# Designing a minibinder for a DUF6980 domain-containing protein

The target is a DUF6980 domain-containing protein from the Bacteroidota/Chlorobiota group: MTFEEFKILHQKFTSELNGNVKWNDPDYNKYIAVIQENKEFHEWTLKKKFRENKFVTESICCLQMADKIFESLDRKGNIKYGDVDVVINKWNDGTHGIPIHDGGTSIIEINFCPWCGQNLTDKKASR

The starting design is a minibinder of 89 residues: GPLSPKEVMERAKRALEKVFDLLIELLNESKHRGPFHLRIARVKGYDIEIYPERDEEGRVASLRLQLKEKDKVVEEDVIDVEEFRRRRQ

Computed backbone of the complex, before any changes:
Amino acid sequence: MTFEEFKILHQKFTSELNGNVKWNDPDYNKYIAVIQENKEFHEWTLKKKFRENKFVTESICCLQMADKIFESLDRKGNIKYGDVDVVINKWNDGTHGIPIHDGGTSIIEINFCPWCGQNLTDKKASR
Amino acid sequence: GPLSPKEVMERAKRALEKVFDLLIELLNESKHRGPFHLRIARVKGYDIEIYPERDEEGRVASLRLQLKEKDKVVEEDVIDVEEFRRRRQ
Repeated sequence: MTFEEFKILHQKFTSELNGNVKWNDPDYNKYIAVIQENKEFHEWTLKKKFRENKFVTESICCLQMADKIFESLDRKGNIKYGDVDVVINKWNDGTHGIPIHDGGTSIIEINFCPWCGQNLTDKKASR
Repeated sequence: GPLSPKEVMERAKRALEKVFDLLIELLNESKHRGPFHLRIARVKGYDIEIYPERDEEGRVASLRLQLKEKDKVVEEDVIDVEEFRRRRQ
């Protein structure tokens, strides 16, 4: 599948359809398969999503980390507490972690990115 | 009054249990094997570190928790992944 063909499918399945997309559409399976198998096309969709939502990724180590943080936020940019899909948040002090939804502020702080391996606590610039 | 080291460890284990499956999935996908820092609100003066212990296939088999005060381990416990999952079923 060419990139131009992929962009057409992407527009078809992400333009806001209020339920008109059919799950038995054979183009949907092609689209999903390409997302799963083509890193460059998948990354294009993430960059487009972040740009369209004005989600700033400059200080985030990679697109997978950025996507997990983005998916954990509501429309106002707040963590969706109580949602089982919340995985990783980044706080203003640069801490990355898994919030524990226990009515308090407990977290499991993450020292390295699970996907790209970047040290998230590297202090050589901050010490 | 202030929590004892054993009480802090129990709170850490309860907090960890709430996100257990997400953490194990993340650790199984992870490229790094270093400790993680569990931070519990309202408890200061302790470092809580999580050490994943992996089987020969690289999958997380247990989580070793160390509670440290001034770089000394003052409490330690191990959560076996399969035993924990069995207890919840």

The binder's first helix lies across a hydrophobic surface formed by target I98, I100, I108, P114 and W115. Its first strand pairs with a target strand, with backbone hydrogen bonds from binder H37 to target E109 and from binder R39 to target I107. All structures and binding effects here are computed, not measured, and may be mistaken.

Mutations are always in the binder. Each variant is built on and compared with the current lead, initially the starting design.

## L22Y and S30R

L22, in the first helix, grazes target V84 and V86, while S30, in the following loop, rests on target P114. With both mutations, the modelled interaction gets weaker, and the pair is dropped.

Y22 packs against target I88 and I98, and binder E29 meets target W115. However, R30 only brushes P114, and binder H32 loses target F112. A disturbed loop may outweigh the new packing, although the two mutations cannot be judged separately.

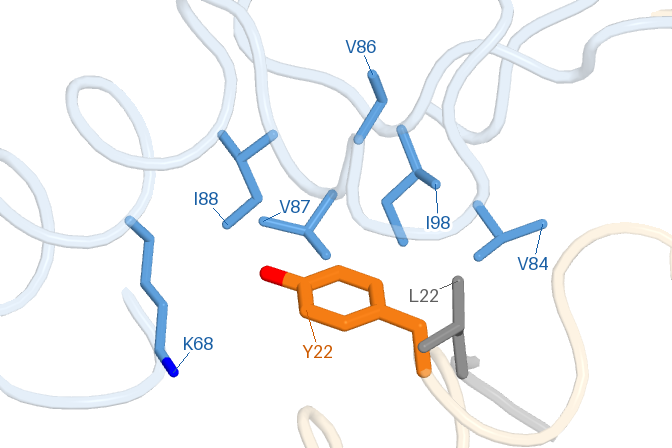
L22Y near target V84, V86, I88 and I98, with the old side chain gray, the new one orange and target residues blue. In every panel, a dashed line is a polar contact in that particular model; some don't hold up in repeat predictions, and the text doesn't count them.

## P35N

P35, just before the first strand, makes only glancing contact with target N111. Asparagine leaves the modelled interaction about the same and is not kept. It skims N111 and F112, apparently too lightly to matter.

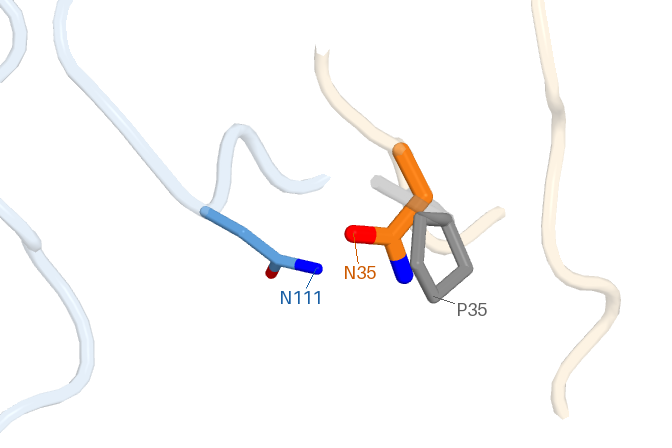
P35N beside target N111.

## L26H

L26 sits in the first helix and packs against target I98, P114 and W115. Histidine makes the modelled interaction far weaker, and leucine stays. The variant has no reliable bound arrangement from which to read contacts. A polar ring is probably a poor fit among these hydrophobic side chains.

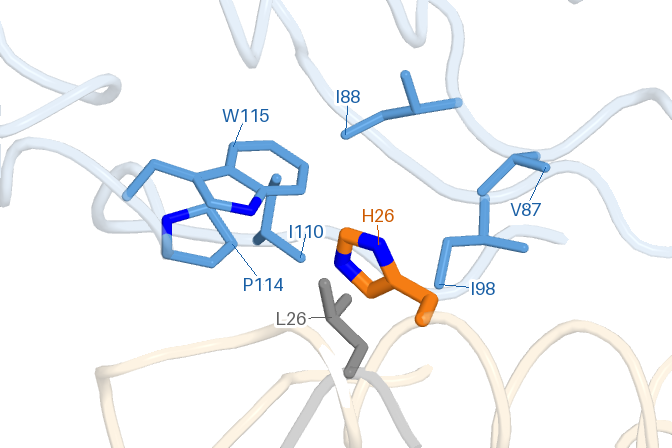
L26H among target I98, I110, P114 and W115.

## S30V

Valine replaces the loop serine that lies against target P114. The modelled interaction weakens, so the mutation is discarded. V30 still packs on P114, which leaves the cause unclear. A side chain branched at its β-carbon may suit this loop less well than compact serine.

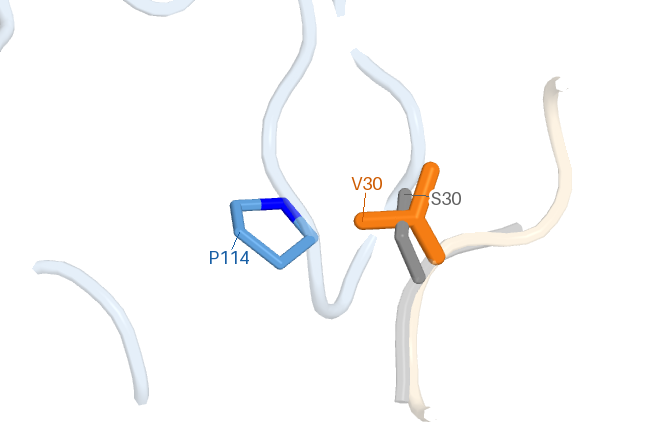
S30V next to target P114.

## P35Q

The proline at the fringe of target N111 now becomes glutamine. The modelled interaction is essentially unchanged, and the lead stands. Q35 is just as loosely engaged with N111. Binder L23 gains packing on target I98, and binder H32 packs and hydrogen-bonds with target G117, without evident benefit.

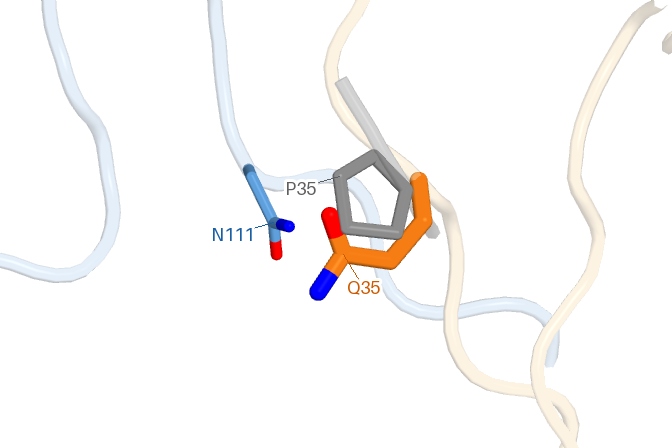
P35Q beside target N111.

## P35S

Serine takes the place of P35 and its slight contact with target N111. The modelled interaction holds level, and proline is retained. S35 hardly reaches N111, and binder H37 loses its hydrogen bond to that residue. Neither the proline ring nor this bond seems essential.

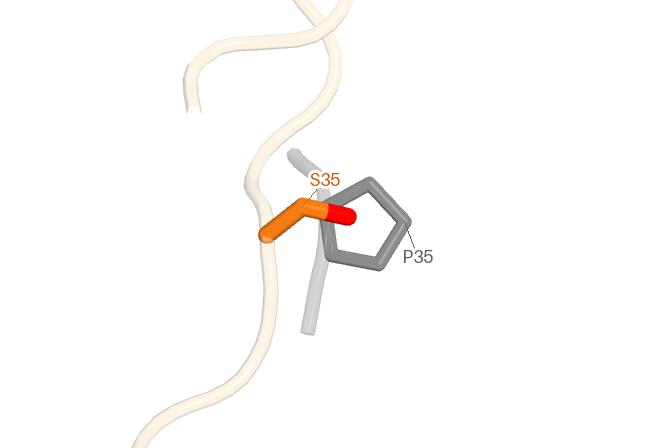
P35S, with no target residue close enough to be drawn.

## L22K

Lysine replaces the helix leucine that brushes target V84 and V86. There is little change in the modelled interaction, so L22 remains. K22 packs on V84 and hydrogen-bonds to the backbone of target D83 and V86. Those bonds may merely repay the cost of taking a charged group partly out of water.

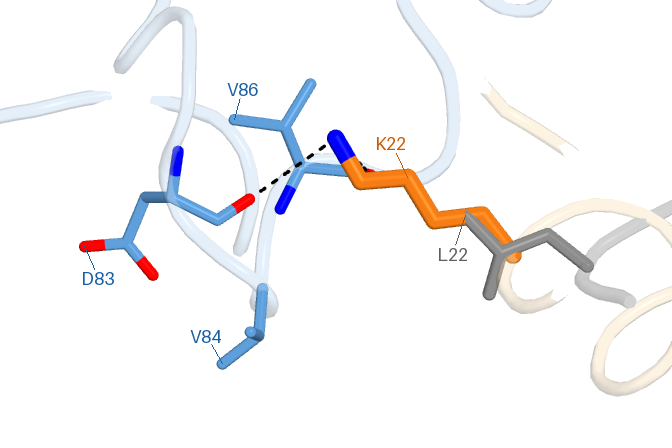
L22K near target D83, V84 and V86.

## F36M

F36, in the first strand, packs against target I110. With methionine, the modelled interaction gets stronger, and this variant becomes the current lead.

M36 keeps I110 and also reaches target I108. Its flexible, unbranched side chain probably fits between the two isoleucines more readily than a rigid aromatic ring.

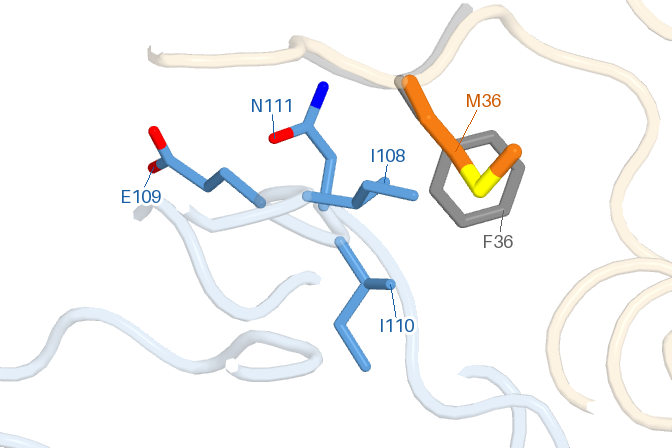
F36M against target I108 and I110.

## L22Q

In the current lead, L22 packs on target V87. Changing it to glutamine strengthens the modelled interaction, and Q22 is carried forward alongside M36.

Q22 only skims target D83, V84 and V86, so its contacts do not explain the gain. A neutral polar side chain may suit this edge of the site, where the target's loop presents backbone groups as well as valines.

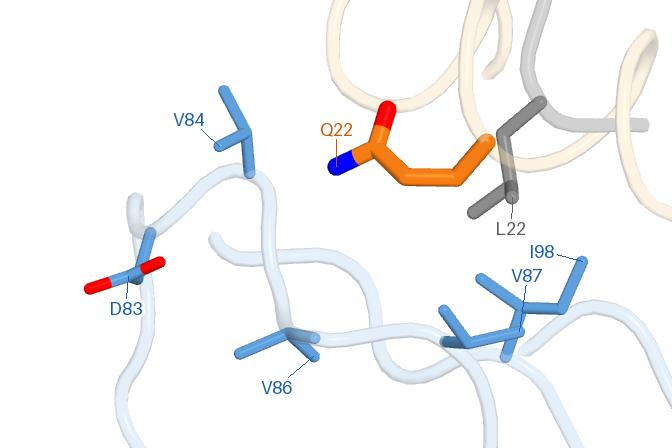
L22Q near target D83, V84, V86 and V87.

## S30T and H32T

Both mutations fall in the loop after the first helix, where S30 contacts target P114 and H32 contacts target F112. Together they weaken the modelled interaction, and neither is adopted.

T30 packs on P114 and W115, but T32 finds no lasting partner. Binder Q22 gains target V86, while binder A15 loses I100, L26 loses I98, and E29 loses its hydrogen bond to W115. The altered loop may shift the helix, though this variant cannot show which threonine is responsible.

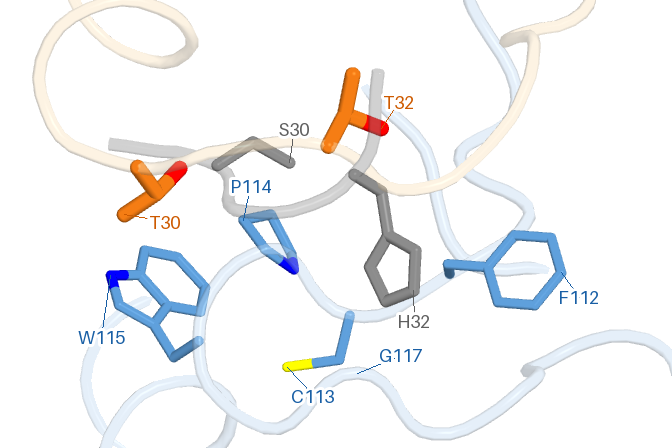
S30T and H32T near target F112, P114 and W115.

## R39K

R39 pairs its backbone with target I107, packs on that residue and forms a salt bridge with target E109. With lysine, the modelled interaction is much as before, and arginine stays. K39 preserves both contacts with I107 but lacks the salt bridge, suggesting that the charge pair contributes little.

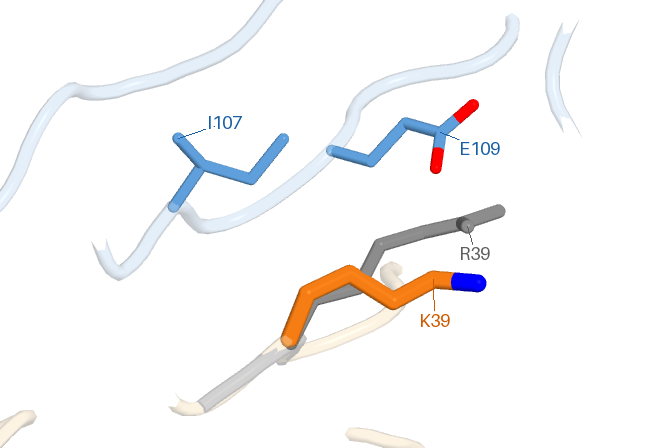
R39K beside target I107 and E109.

## S30T

Here threonine alone replaces the serine resting on target P114. The result is a weaker modelled interaction, and the lead keeps S30.

T30 adds packing on target W115, yet binder K18, L23 and A41 lose target D102, I108 and T105, respectively. Threonine retains serine's hydroxyl but is branched like valine, so extra bulk near the backbone is the likely problem for both.

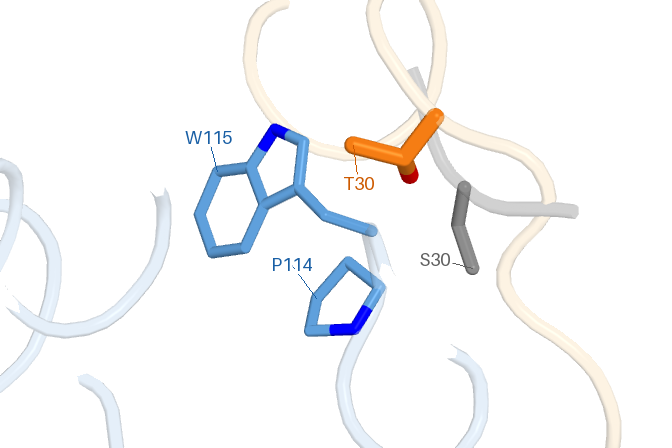
S30T near target P114 and W115.

## I40L

I40, just past the first strand, has only a faint contact with target S106. Leucine makes no appreciable difference to the modelled interaction and is not retained. It is equally detached from S106, so side-chain shape probably has little to act on here.

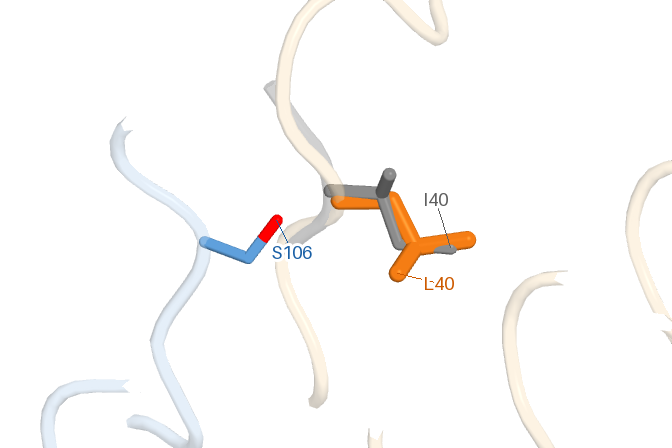
I40L beside target S106.

## L26N

In the current lead, L26 is nestled among target I88, I98, P114 and W115. With asparagine, the modelled interaction becomes far weaker, and the variant is set aside. As with histidine, no dependable binding geometry emerges. Both results suggest that this patch needs a nonpolar partner, since it offers a buried polar group little in exchange for lost water.

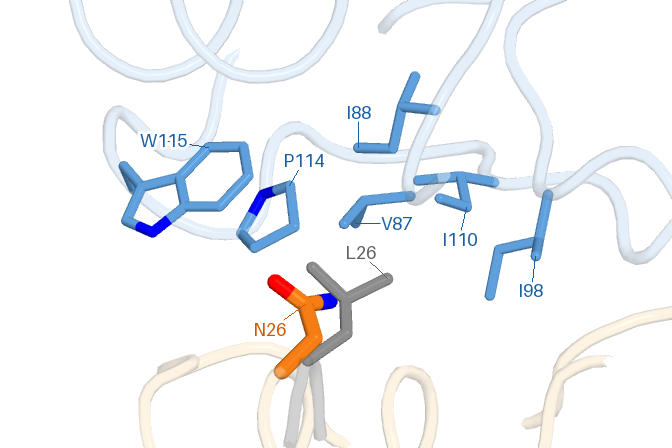
L26N overlaid on the earlier design's pose, near target I88, I98, P114 and W115.

## K31I and L38M

K31, in the loop, forms a backbone hydrogen bond with target P114. L38, in the first strand, lightly touches target I100, I107 and I108. The modelled interaction grows stronger with the two mutations, and both enter the current lead.

I31 keeps the backbone bond and adds packing on target W115, C116 and G117, while M38 settles against I108. Binder V19 gains target I108 and Q22 gains D85 and V86, although binder L16 loses I108 and L23 loses I98. Better nonpolar packing is a plausible cause, but neither mutation can be credited alone.

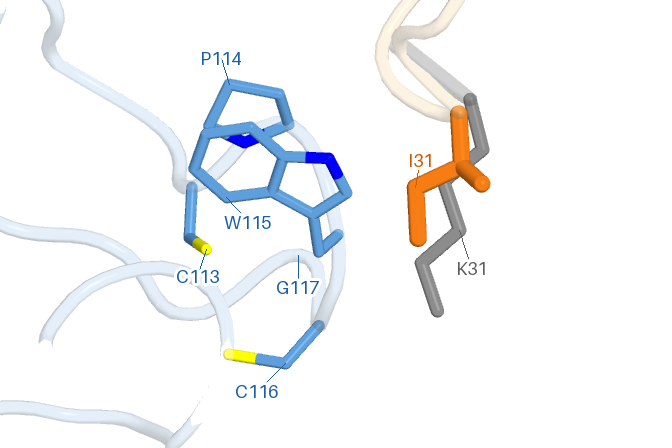
K31I against target P114, W115, C116 and G117.

## E25D

E25, in the first helix, packs on target V86. Shortening it to aspartate leaves the modelled interaction about level, and glutamate is kept. D25 has no persistent target contact, while binder R39 gains a hydrogen bond to target T95. Either the V86 contact is minor or the two changes offset each other.

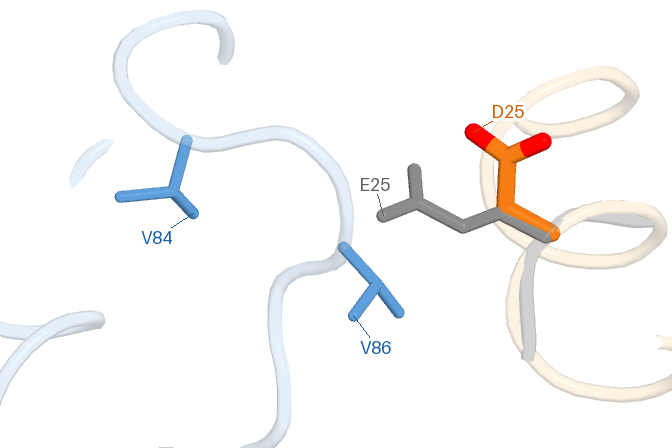
E25D near target V84 and V86.

## What this target wants from a binder

The best design carries L22Q, K31I, F36M and L38M. Its modelled interaction is far stronger than that of the starting design, and its interface is predicted with confidence.

Its sequence is: GPLSPKEVMERAKRALEKVFDQLIELLNESIHRGPMHMRIARVKGYDIEIYPERDEEGRVASLRLQLKEKDKVVEEDVIDVEEFRRRRQ

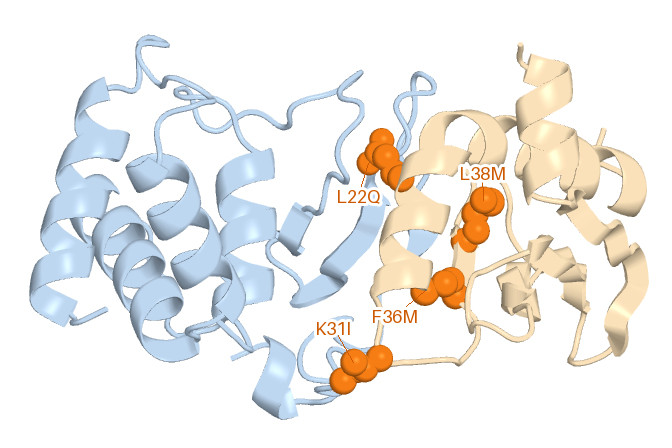
The final complex, with the target pale blue, the binder pale orange and side chains that differ from the start shown as orange spheres.

The predictions favor a hydrophobic helix face beside a paired strand. Binder L26, which in the final design contacts target V86, I110, P114 and W115, is the most sensitive position tested and appears to need a nonpolar side chain. Binder A15, V19 and L23 extend that face over target I98, I100 and I108, although their own substitutions are untested.

On the strand, the models favor flexible methionine at binder position 36, against target I108 and I110, with backbone pairing maintained through positions 37 and 39. Neutral, polar glutamine does best among the residues tried at 22. The loop prefers small serine at 30, and the nonpolar I31 and M38 are favored as a pair.

Binder positions 25, 35, 39 and 40 tolerate the substitutions tried but gain nothing from them. The predictions argue against polar residues at 26, branched residues at 30, and judging a mutation only by the contacts it adds.